Target, 3-demethylubiquinone-9 3-O-methyltransferase from Oscillatoriophycideae (possibly a single domain of it): MKKNDLEFYDLSANQWWDKNAKIYALYYLNQPRFKFFDRYVPHWQGLKVLDVGCGGGFSCEFMAKRGAIIYGIDSSAKCIEVAQKHSGENSLDINYKIGIAESLPYENNTFDFVICVDVLEHVSDYRQVVSEIYRVLKPGGIFLYDTINRNFQSRFMMIWLMENLLRS

Starting design, a 79-residue minibinder: MSELDEEEKISMESNGVKYEIGREKRGRVVVRARFDPEDESKESLKRILIDIVEIYAEHRNLNYEVEEEENEVDVYLWR

Structure prediction before any mutation:
């Protein structure tokens, strides 16, 4: 995985919450993204959710405002610093960590829901990332992923885990 | 072999990709995705889907088989 695309997010960190910055286009993707996700997550209140590649916190804050217990992880220390500051200024209690997706610093079977936005195309070993995501998901937990093309158009994809169908 | 049991089928659509997840009448679970032929990202989306479902199958210790066509991917899963 080439790391130059992740450099854009890191270099944009100081402008993350600036409504006039190019990176802010990602903020506006949340409404249609969560309209789609809401069909499969009937309520967010009390769910433990991990946002892998959380950047400066757009999705994390969106979910926290809906009552979810949010964990965010990103490899960019600059992005995490911005995310922590912004959530603190808005009285949102979000559990941010600096880390890599290939080795998530969480226990097995911890999360009800894992979201991974525009990460899989940028990591050095995305198969390891997906394996770690399944490790930290609870049985029956939902993995949702999204990819974003170079024009900041979100391409939602979801894998439905059909636990009950597989038990026959 | 492609016919899914309507009572156990779940259909969804995301960004022009039409998913069906369900069970064949003979016991295999199928993840089926039909892609927009005009989508320039079609091949990347197919590869990501296949890899994610294969890793899921490996995580759950399931047998799997992938059938890939120009605008469709079917992944079959069974114990």

The site on the target took in helix residues around Phe36 and Tyr40, a helix running through Tyr126 and Tyr134, and the mix of strand, loop and helix from Phe143 to Ser168. All structures and effects described here were computed, with outcomes judged from interface scores, and none was measured by experiment. Every edit was made on the binder, and each variant was compared with the running best, initially the starting design.

## Variant 1: Arg47→Lys

Arg47 lay in the binder's first helix. The starting design could not be placed reliably on the target, so the residue had no known partners. Changing it to Lys left the score essentially level, and the edit was not kept. The placement stayed uncertain after this swap of one long, positive side chain for another.

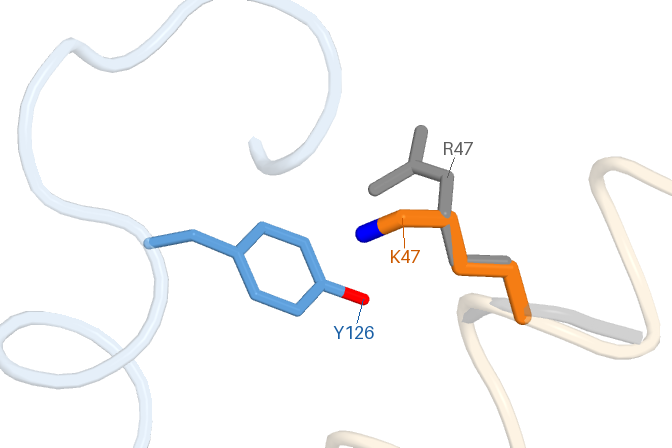
Arg47→Lys is shown with target Tyr126, with the old side chain in gray, the new one in orange and the target in blue. Each close-up shows one of several predicted models, with close polar atoms joined by dashes; the text follows the consensus of the predictions, so the two can differ.

## Variant 2: Ser14→Met

Ser14, in the binder's first strand, likewise had no assignable contacts when it was changed to the longer, nonpolar Met. The variant was inferior by the score, and Ser stayed. With neither design docked convincingly, contacts could not explain the decline.

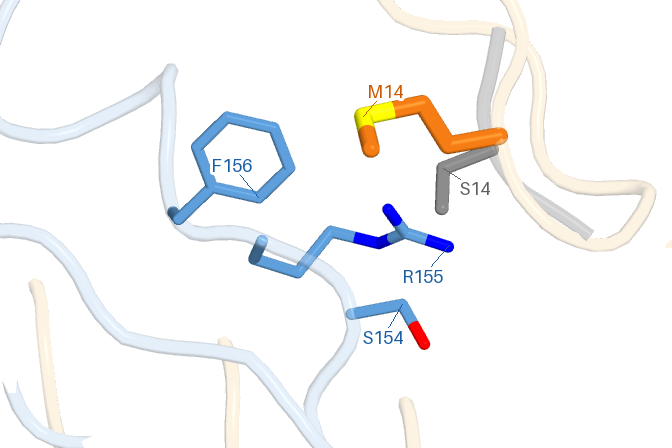
Ser14→Met is shown with target Ser154, Arg155 and Phe156, the old binder laid onto the new pose.

## Variant 3: Ile52→Thr

Ile52 in the first helix, its partners also unknown, became the smaller and more polar Thr. This was predicted to weaken binding and was dropped. The binder still had no dependable position, so a cost from losing hydrophobic surface was only a guess.

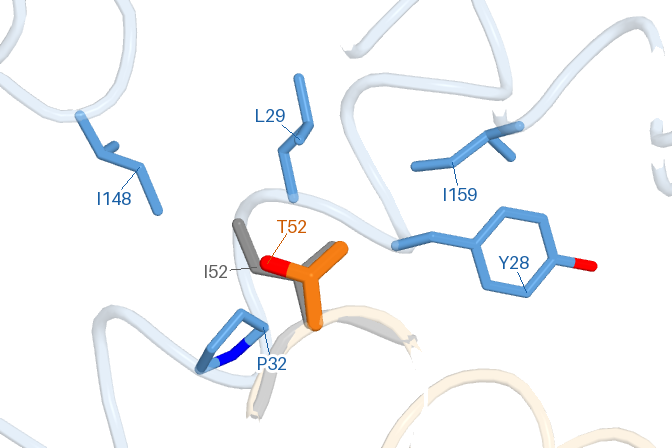
Ile52→Thr is shown with target Tyr28, Leu29, Pro32, Ile148 and Ile159, the old binder laid onto the new pose.

## Variant 4: Met12→Trp

Met12 in the first strand, with no established contacts, was replaced by Trp. The variant was a far better predicted binder and became the running best.

The binder now had a credible position, with Trp12 resting against target Phe36, Phe156 and Met157. A broad, rigid indole suits such aromatic and sulfur-containing neighbors, and it probably supplied an anchor that flexible Met had not.

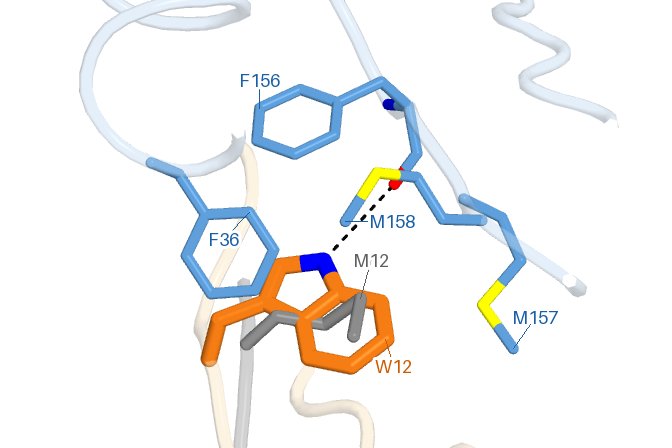
Met12→Trp is shown with target Phe36, Phe156, Met157 and Met158, the old binder laid onto the new pose.

## Variant 5: Ile52→Val

In the running best, Ile52 nestled among target Val130, Phe143, Tyr145 and Ile159, and its backbone hydrogen-bonded to Tyr134. Shortening it to Val was predicted to weaken binding greatly, so Ile remained.

The docking became unreliable again. Val and the earlier Thr both keep Ile's branching but lack its outermost carbon, suggesting that this hydrophobic patch needed the full reach of Ile.

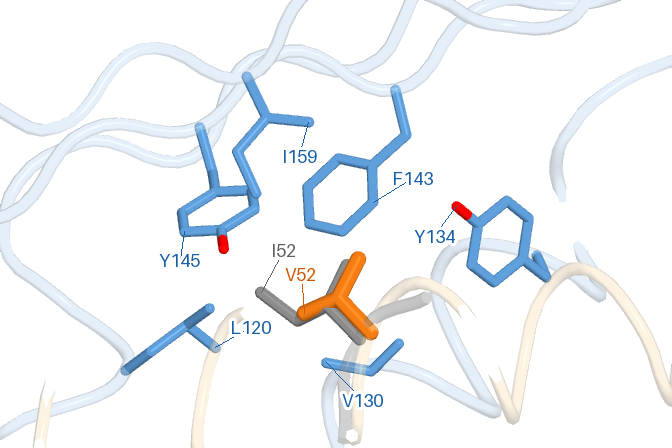
Ile52→Val is shown with target Leu120, Val130, Tyr134, Phe143, Tyr145 and Ile159.

## Variant 6: Ser14→Asp

Binder Ser14 hydrogen-bonded to the backbone of target Ser154 and Phe156 and lay against Arg155 and Phe156. With Asp in its place, the design was expected to be a much weaker binder and was set aside.

No trustworthy arrangement remained. Although Arg155 offered an opposite charge, a carboxylate may have been poorly accommodated so close to backbone carbonyls and an aromatic ring.

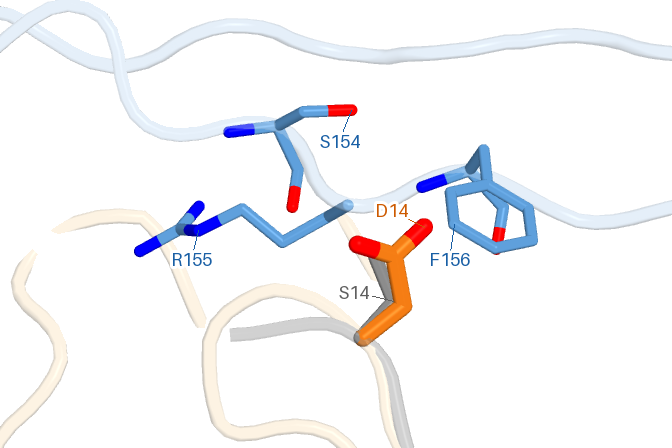
Ser14→Asp is shown with target Ser154, Arg155 and Phe156, the variant laid onto the earlier design's pose.

## Variant 7: Asp51→His

Asp51 in the first helix touched target Tyr126 and Arg127, forming a hydrogen bond with the former and a salt bridge with the latter. The His variant proved far inferior by the score and was discarded.

Its position on the target was uncertain. His is bulkier and carries no negative charge, so losing the pairing with Arg127 was a likely cause.

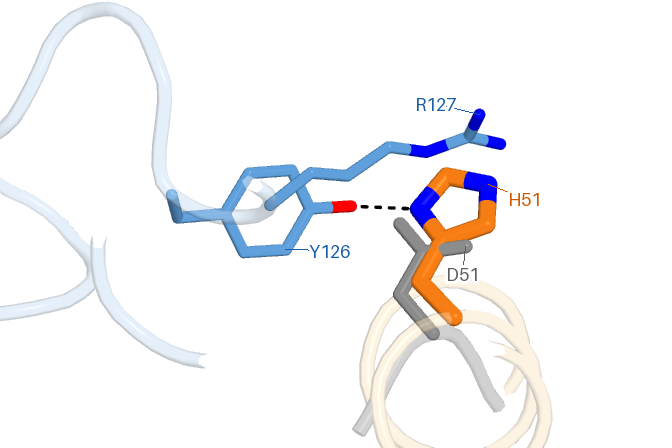
Asp51→His is shown with target Tyr126 and Arg127.

## Variant 8: Glu40→Gln/Leu45→Phe/Arg47→Phe/Leu62→Asp

In the binder's loops, Glu40 formed a salt bridge with target Arg150, and Leu62 leaned on Leu166. In its first helix, Leu45 met target Thr147 and Arg155, while Arg47 only grazed Tyr126. Changing them to Gln40, Phe45, Phe47 and Asp62 gave a much poorer predicted binder, and none of the edits was retained.

The complex lost its definition. A removed salt bridge, added aromatic bulk and a charge beside target Leu166 were all plausible costs, but they could not be separated.

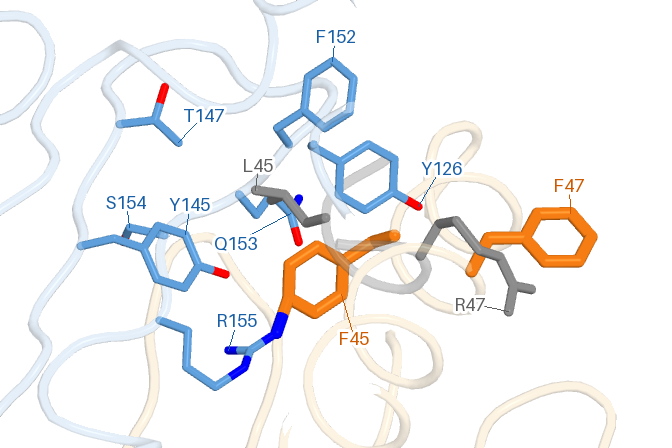
Leu45→Phe/Arg47→Phe is shown with target Tyr126, Tyr145, Thr147, Phe152, Gln153, Ser154 and Arg155.

## Variant 9: Ile21→Thr

Ile21, on the binder's second strand, sat against target Met157. Replacing it with Thr sharply weakened predicted binding, leaving the running best unchanged.

Thr21 touched target Leu161 instead. Hydrogen bonds from binder Tyr19 to the Arg155 backbone and from binder Ser44 to Glu121 also vanished. The smaller, polar side chain probably covered Met157 poorly and let the interface shift.

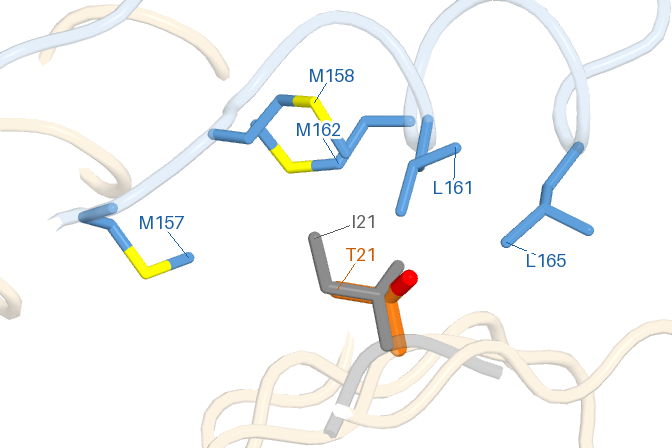
Ile21→Thr is shown with target Met157, Met158, Leu161, Met162 and Leu165.

## Variant 10: Ile10→Met

Ile10 in the first strand contacted target Tyr40. Met at this position made no appreciable difference to the score and was not adopted.

Met10 reached target Met158 and Trp160 as well as Tyr40, and binder Asn15 gained contact with Ser154, including a hydrogen bond to its backbone. These additions brought no net benefit, perhaps because Met is more flexible and less suited to a strand than Ile.

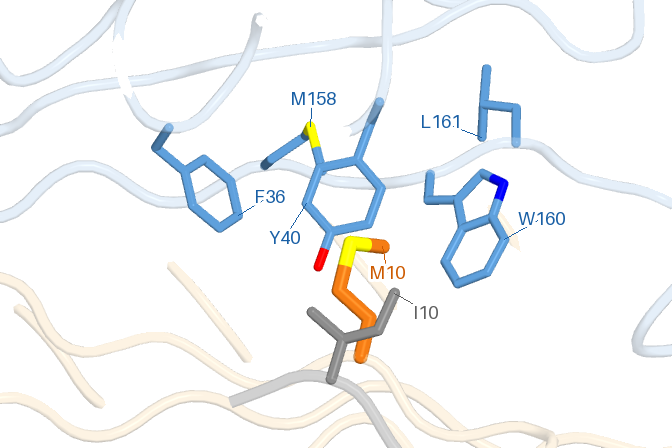
Ile10→Met is shown with target Phe36, Tyr40, Met158, Trp160 and Leu161.

## Variant 11: Ile55→Leu

Ile55 in the first helix lay against target Arg127, Val130 and Tyr134. Its isomer Leu was predicted to strengthen binding, and this variant took over as the running best.

Leu55 kept the same partners. Binder Asn15 gained contact and a hydrogen bond with target Ser154, while binder Tyr19 lost its bond to the Arg155 backbone. Because the Asn15 contacts had also appeared in variant 10 without benefit, a closer fit or Leu's greater preference for helices seemed a likelier explanation.

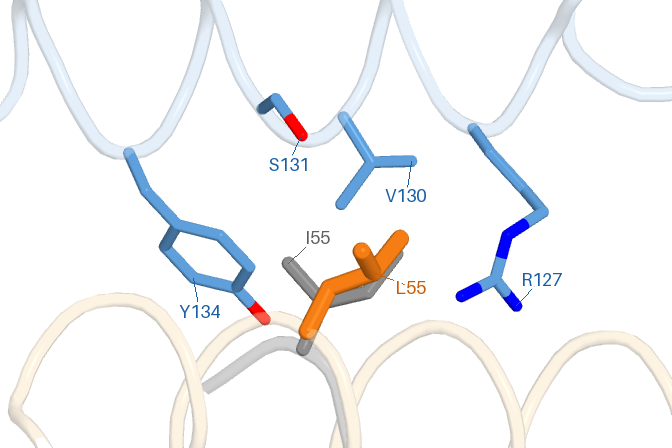
Ile55→Leu is shown with target Arg127, Val130, Ser131 and Tyr134.

## Variant 12: Ser14→Ala/Val29→Ile/Tyr56→Trp/Arg60→Glu

Binder Ser14 still bonded to the backbone of target Ser154 and Phe156, and Val29 in the third strand touched Leu165 and Leu166. In the first helix, Tyr56 contacted target Tyr134 and Leu161 and hydrogen-bonded to Glu163, with which Arg60 formed a salt bridge. The combination of Ala14, Ile29, Trp56 and Glu60 was far inferior by the score and went no further.

The binder could no longer be placed with confidence. Trp56 removed a hydroxyl that had served target Glu163, and Glu60 set a like charge beside it. That was a plausible source of trouble, although no edit was isolated.

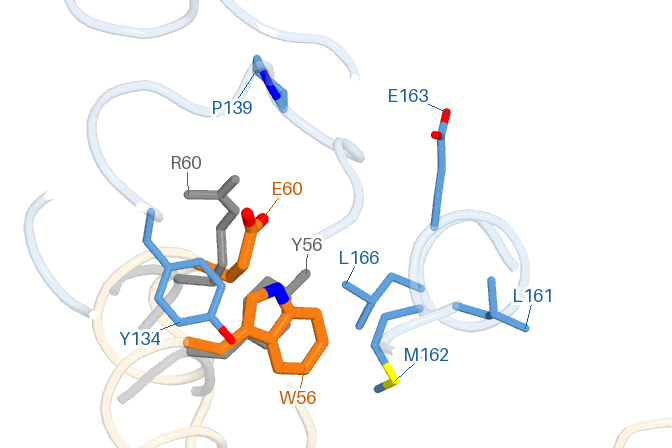
Tyr56→Trp/Arg60→Glu is shown with target Tyr134, Pro139, Leu161, Met162, Glu163 and Leu166.

## Variant 13: Leu49→Phe

Leu49 in the first helix rested on target Met157. Enlarging it to Phe produced a design expected to bind much more weakly, and Leu was kept.

Phe49 made no consistent contact with the target. Binder Ile21 gained target Leu165, but binder Ser14 lost contact with Arg155, and binder Ser44 lost its hydrogen bond to Glu121. The ring may have fitted awkwardly and displaced neighboring parts of the interface.

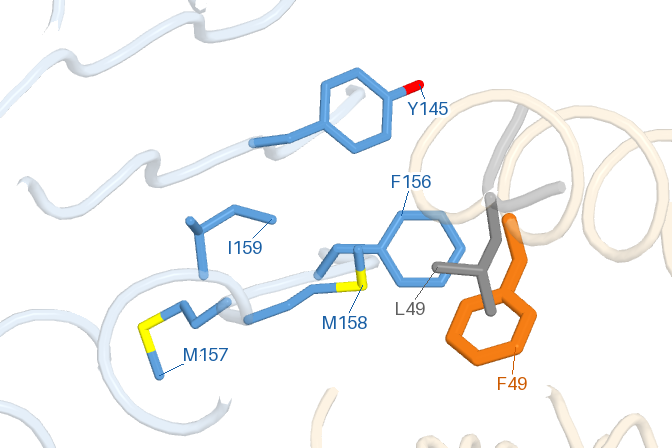
Leu49→Phe is shown with target Tyr145, Phe156, Met157, Met158 and Ile159.

## Variant 14: Ile10→Thr/Ser14→Val/Asn15→Gly/Ile48→Met

Binder Ile10 now touched target Tyr40 and Trp160. Ser14 and the adjoining loop residue Asn15 hydrogen-bonded to the backbone of the target's Ser154–Phe156 loop, and Ile48 in the first helix met Glu121, Tyr126 and Tyr145. With Thr10, Val14, Gly15 and Met48, the variant was superior by the score, and all these edits entered the running best.

Thr10 added target Leu161, and Met48 extended to Leu120. Val14 gave up the serine's hydrogen bonds but lay along target Ser154, Arg155 and Phe156, while Gly15 bonded to Ser154 backbone to backbone. Binder Tyr19 regained its bond to the Arg155 backbone, and binder Ser44 lost its bond to Glu121. Thr and Val suit strands, and Gly eases tight turns, so the binder may have settled closer to the target loop. The credit belonged to the set as a whole.

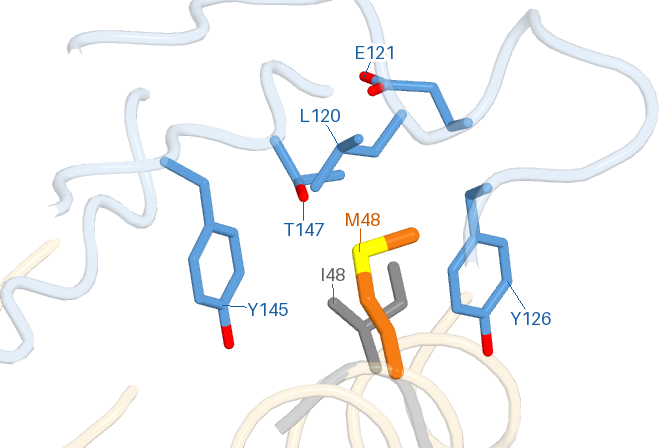
Ile48→Met is shown with target Leu120, Glu121, Tyr126, Tyr145 and Thr147.

## Variant 15: Trp12→Met/Ser41→Asp/Leu49→Phe/Leu55→Ile

Binder Trp12 contacted target Phe36, Phe156 and Met157 and hydrogen-bonded to the Phe156 backbone. Loop residue Ser41 brushed target Arg155, Leu49 touched Met157, and Leu55 met Arg127, Val130 and Tyr134. Introducing Met12, Asp41, Phe49 and Ile55 made a far poorer predicted binder, which was not carried forward.

Met12 lay against target Tyr40 and Met158 instead. Binder Val14 gained Phe36, but Thr10 lost Tyr40, and Val14 and Val17 lost Arg155. Asp41 formed a salt bridge with target Arg155, Phe49 touched Met157 and Ile159, and Ile55 added Ser131, yet these gains did not compensate. Met12, Phe49 and Ile55 had each fared worse in single-edit comparisons, so all may have contributed.

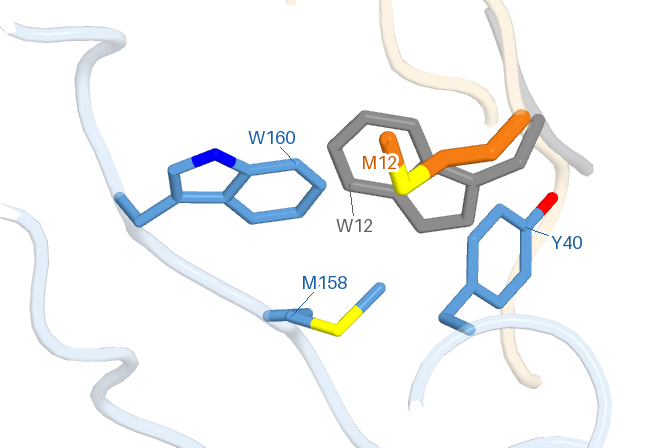
Trp12→Met is shown with target Tyr40, Met158 and Trp160, the old binder laid onto the new pose.

## Variant 16: Ser41→Asn

Binder Ser41, in only faint contact with target Arg155, became Asn. Predicted binding was about the same, and the running best stood.

Asn41 hydrogen-bonded to target Arg155. Binder Tyr56 gained contact with Glu163, while binder Ile52 lost Phe143. A hydrogen bond from a loop probably competes with water and may have been worth little.

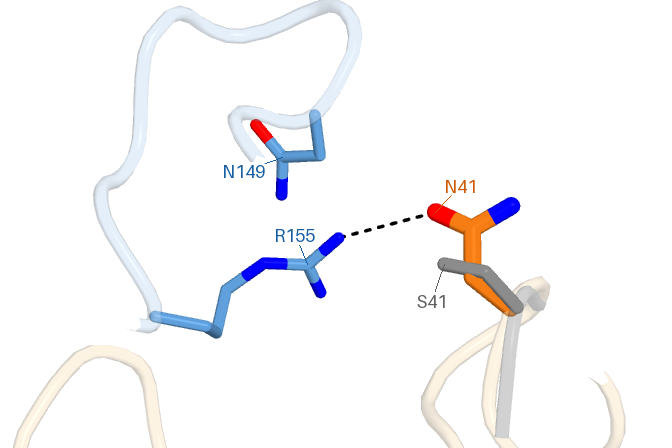
Ser41→Asn is shown with target Asn149 and Arg155.

## The final design

The overall best was variant 14, which differed from the start by Ile10→Thr/Met12→Trp/Ser14→Val/Asn15→Gly/Ile48→Met/Ile55→Leu. It was far superior to the start by the score and had a confidently modelled interface.

Final sequence: MSELDEEEKTSWEVGGVKYEIGREKRGRVVVRARFDPEDESKESLKRMLIDIVELYAEHRNLNYEVEEEENEVDVYLWR

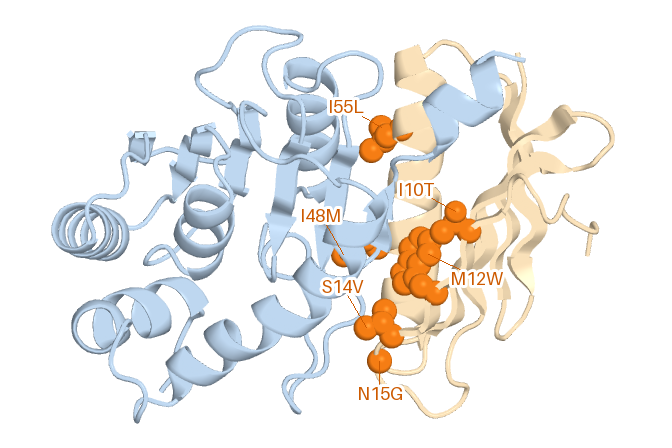
The whole final complex is shown with the target in pale blue, the binder in pale orange and side chains that differ from the start as orange spheres.

## What this target wants

The predictions favored a large aromatic anchor, Trp at binder position 12, against target Phe36, Phe156 and Met157. Around target Met157 they preferred aliphatic Ile21 and Leu49. Along the binder's helix they favored Ile52 against target Val130, Phe143 and Tyr145, and Leu55 against Arg127, Val130 and Tyr134. Thr10, Val14, Gly15 and Met48 were favored as a group, with compact residues following the target's Ser154–Phe156 loop.

Among the polar contacts, binder Asp51 facing target Tyr126 and Arg127 had the clearest support. The pairings of binder Glu40 with target Arg150, and of binder Tyr56 and Arg60 with Glu163, appeared worth preserving, though they were changed only in combinations.

The predictions disfavored shrinking binder Ile21 or Ile52, enlarging Leu49 to Phe, replacing Asp51 with His, and placing Asp or Met at position 14. Extra contacts from Met10 or Asn41 offered no clear predicted gain.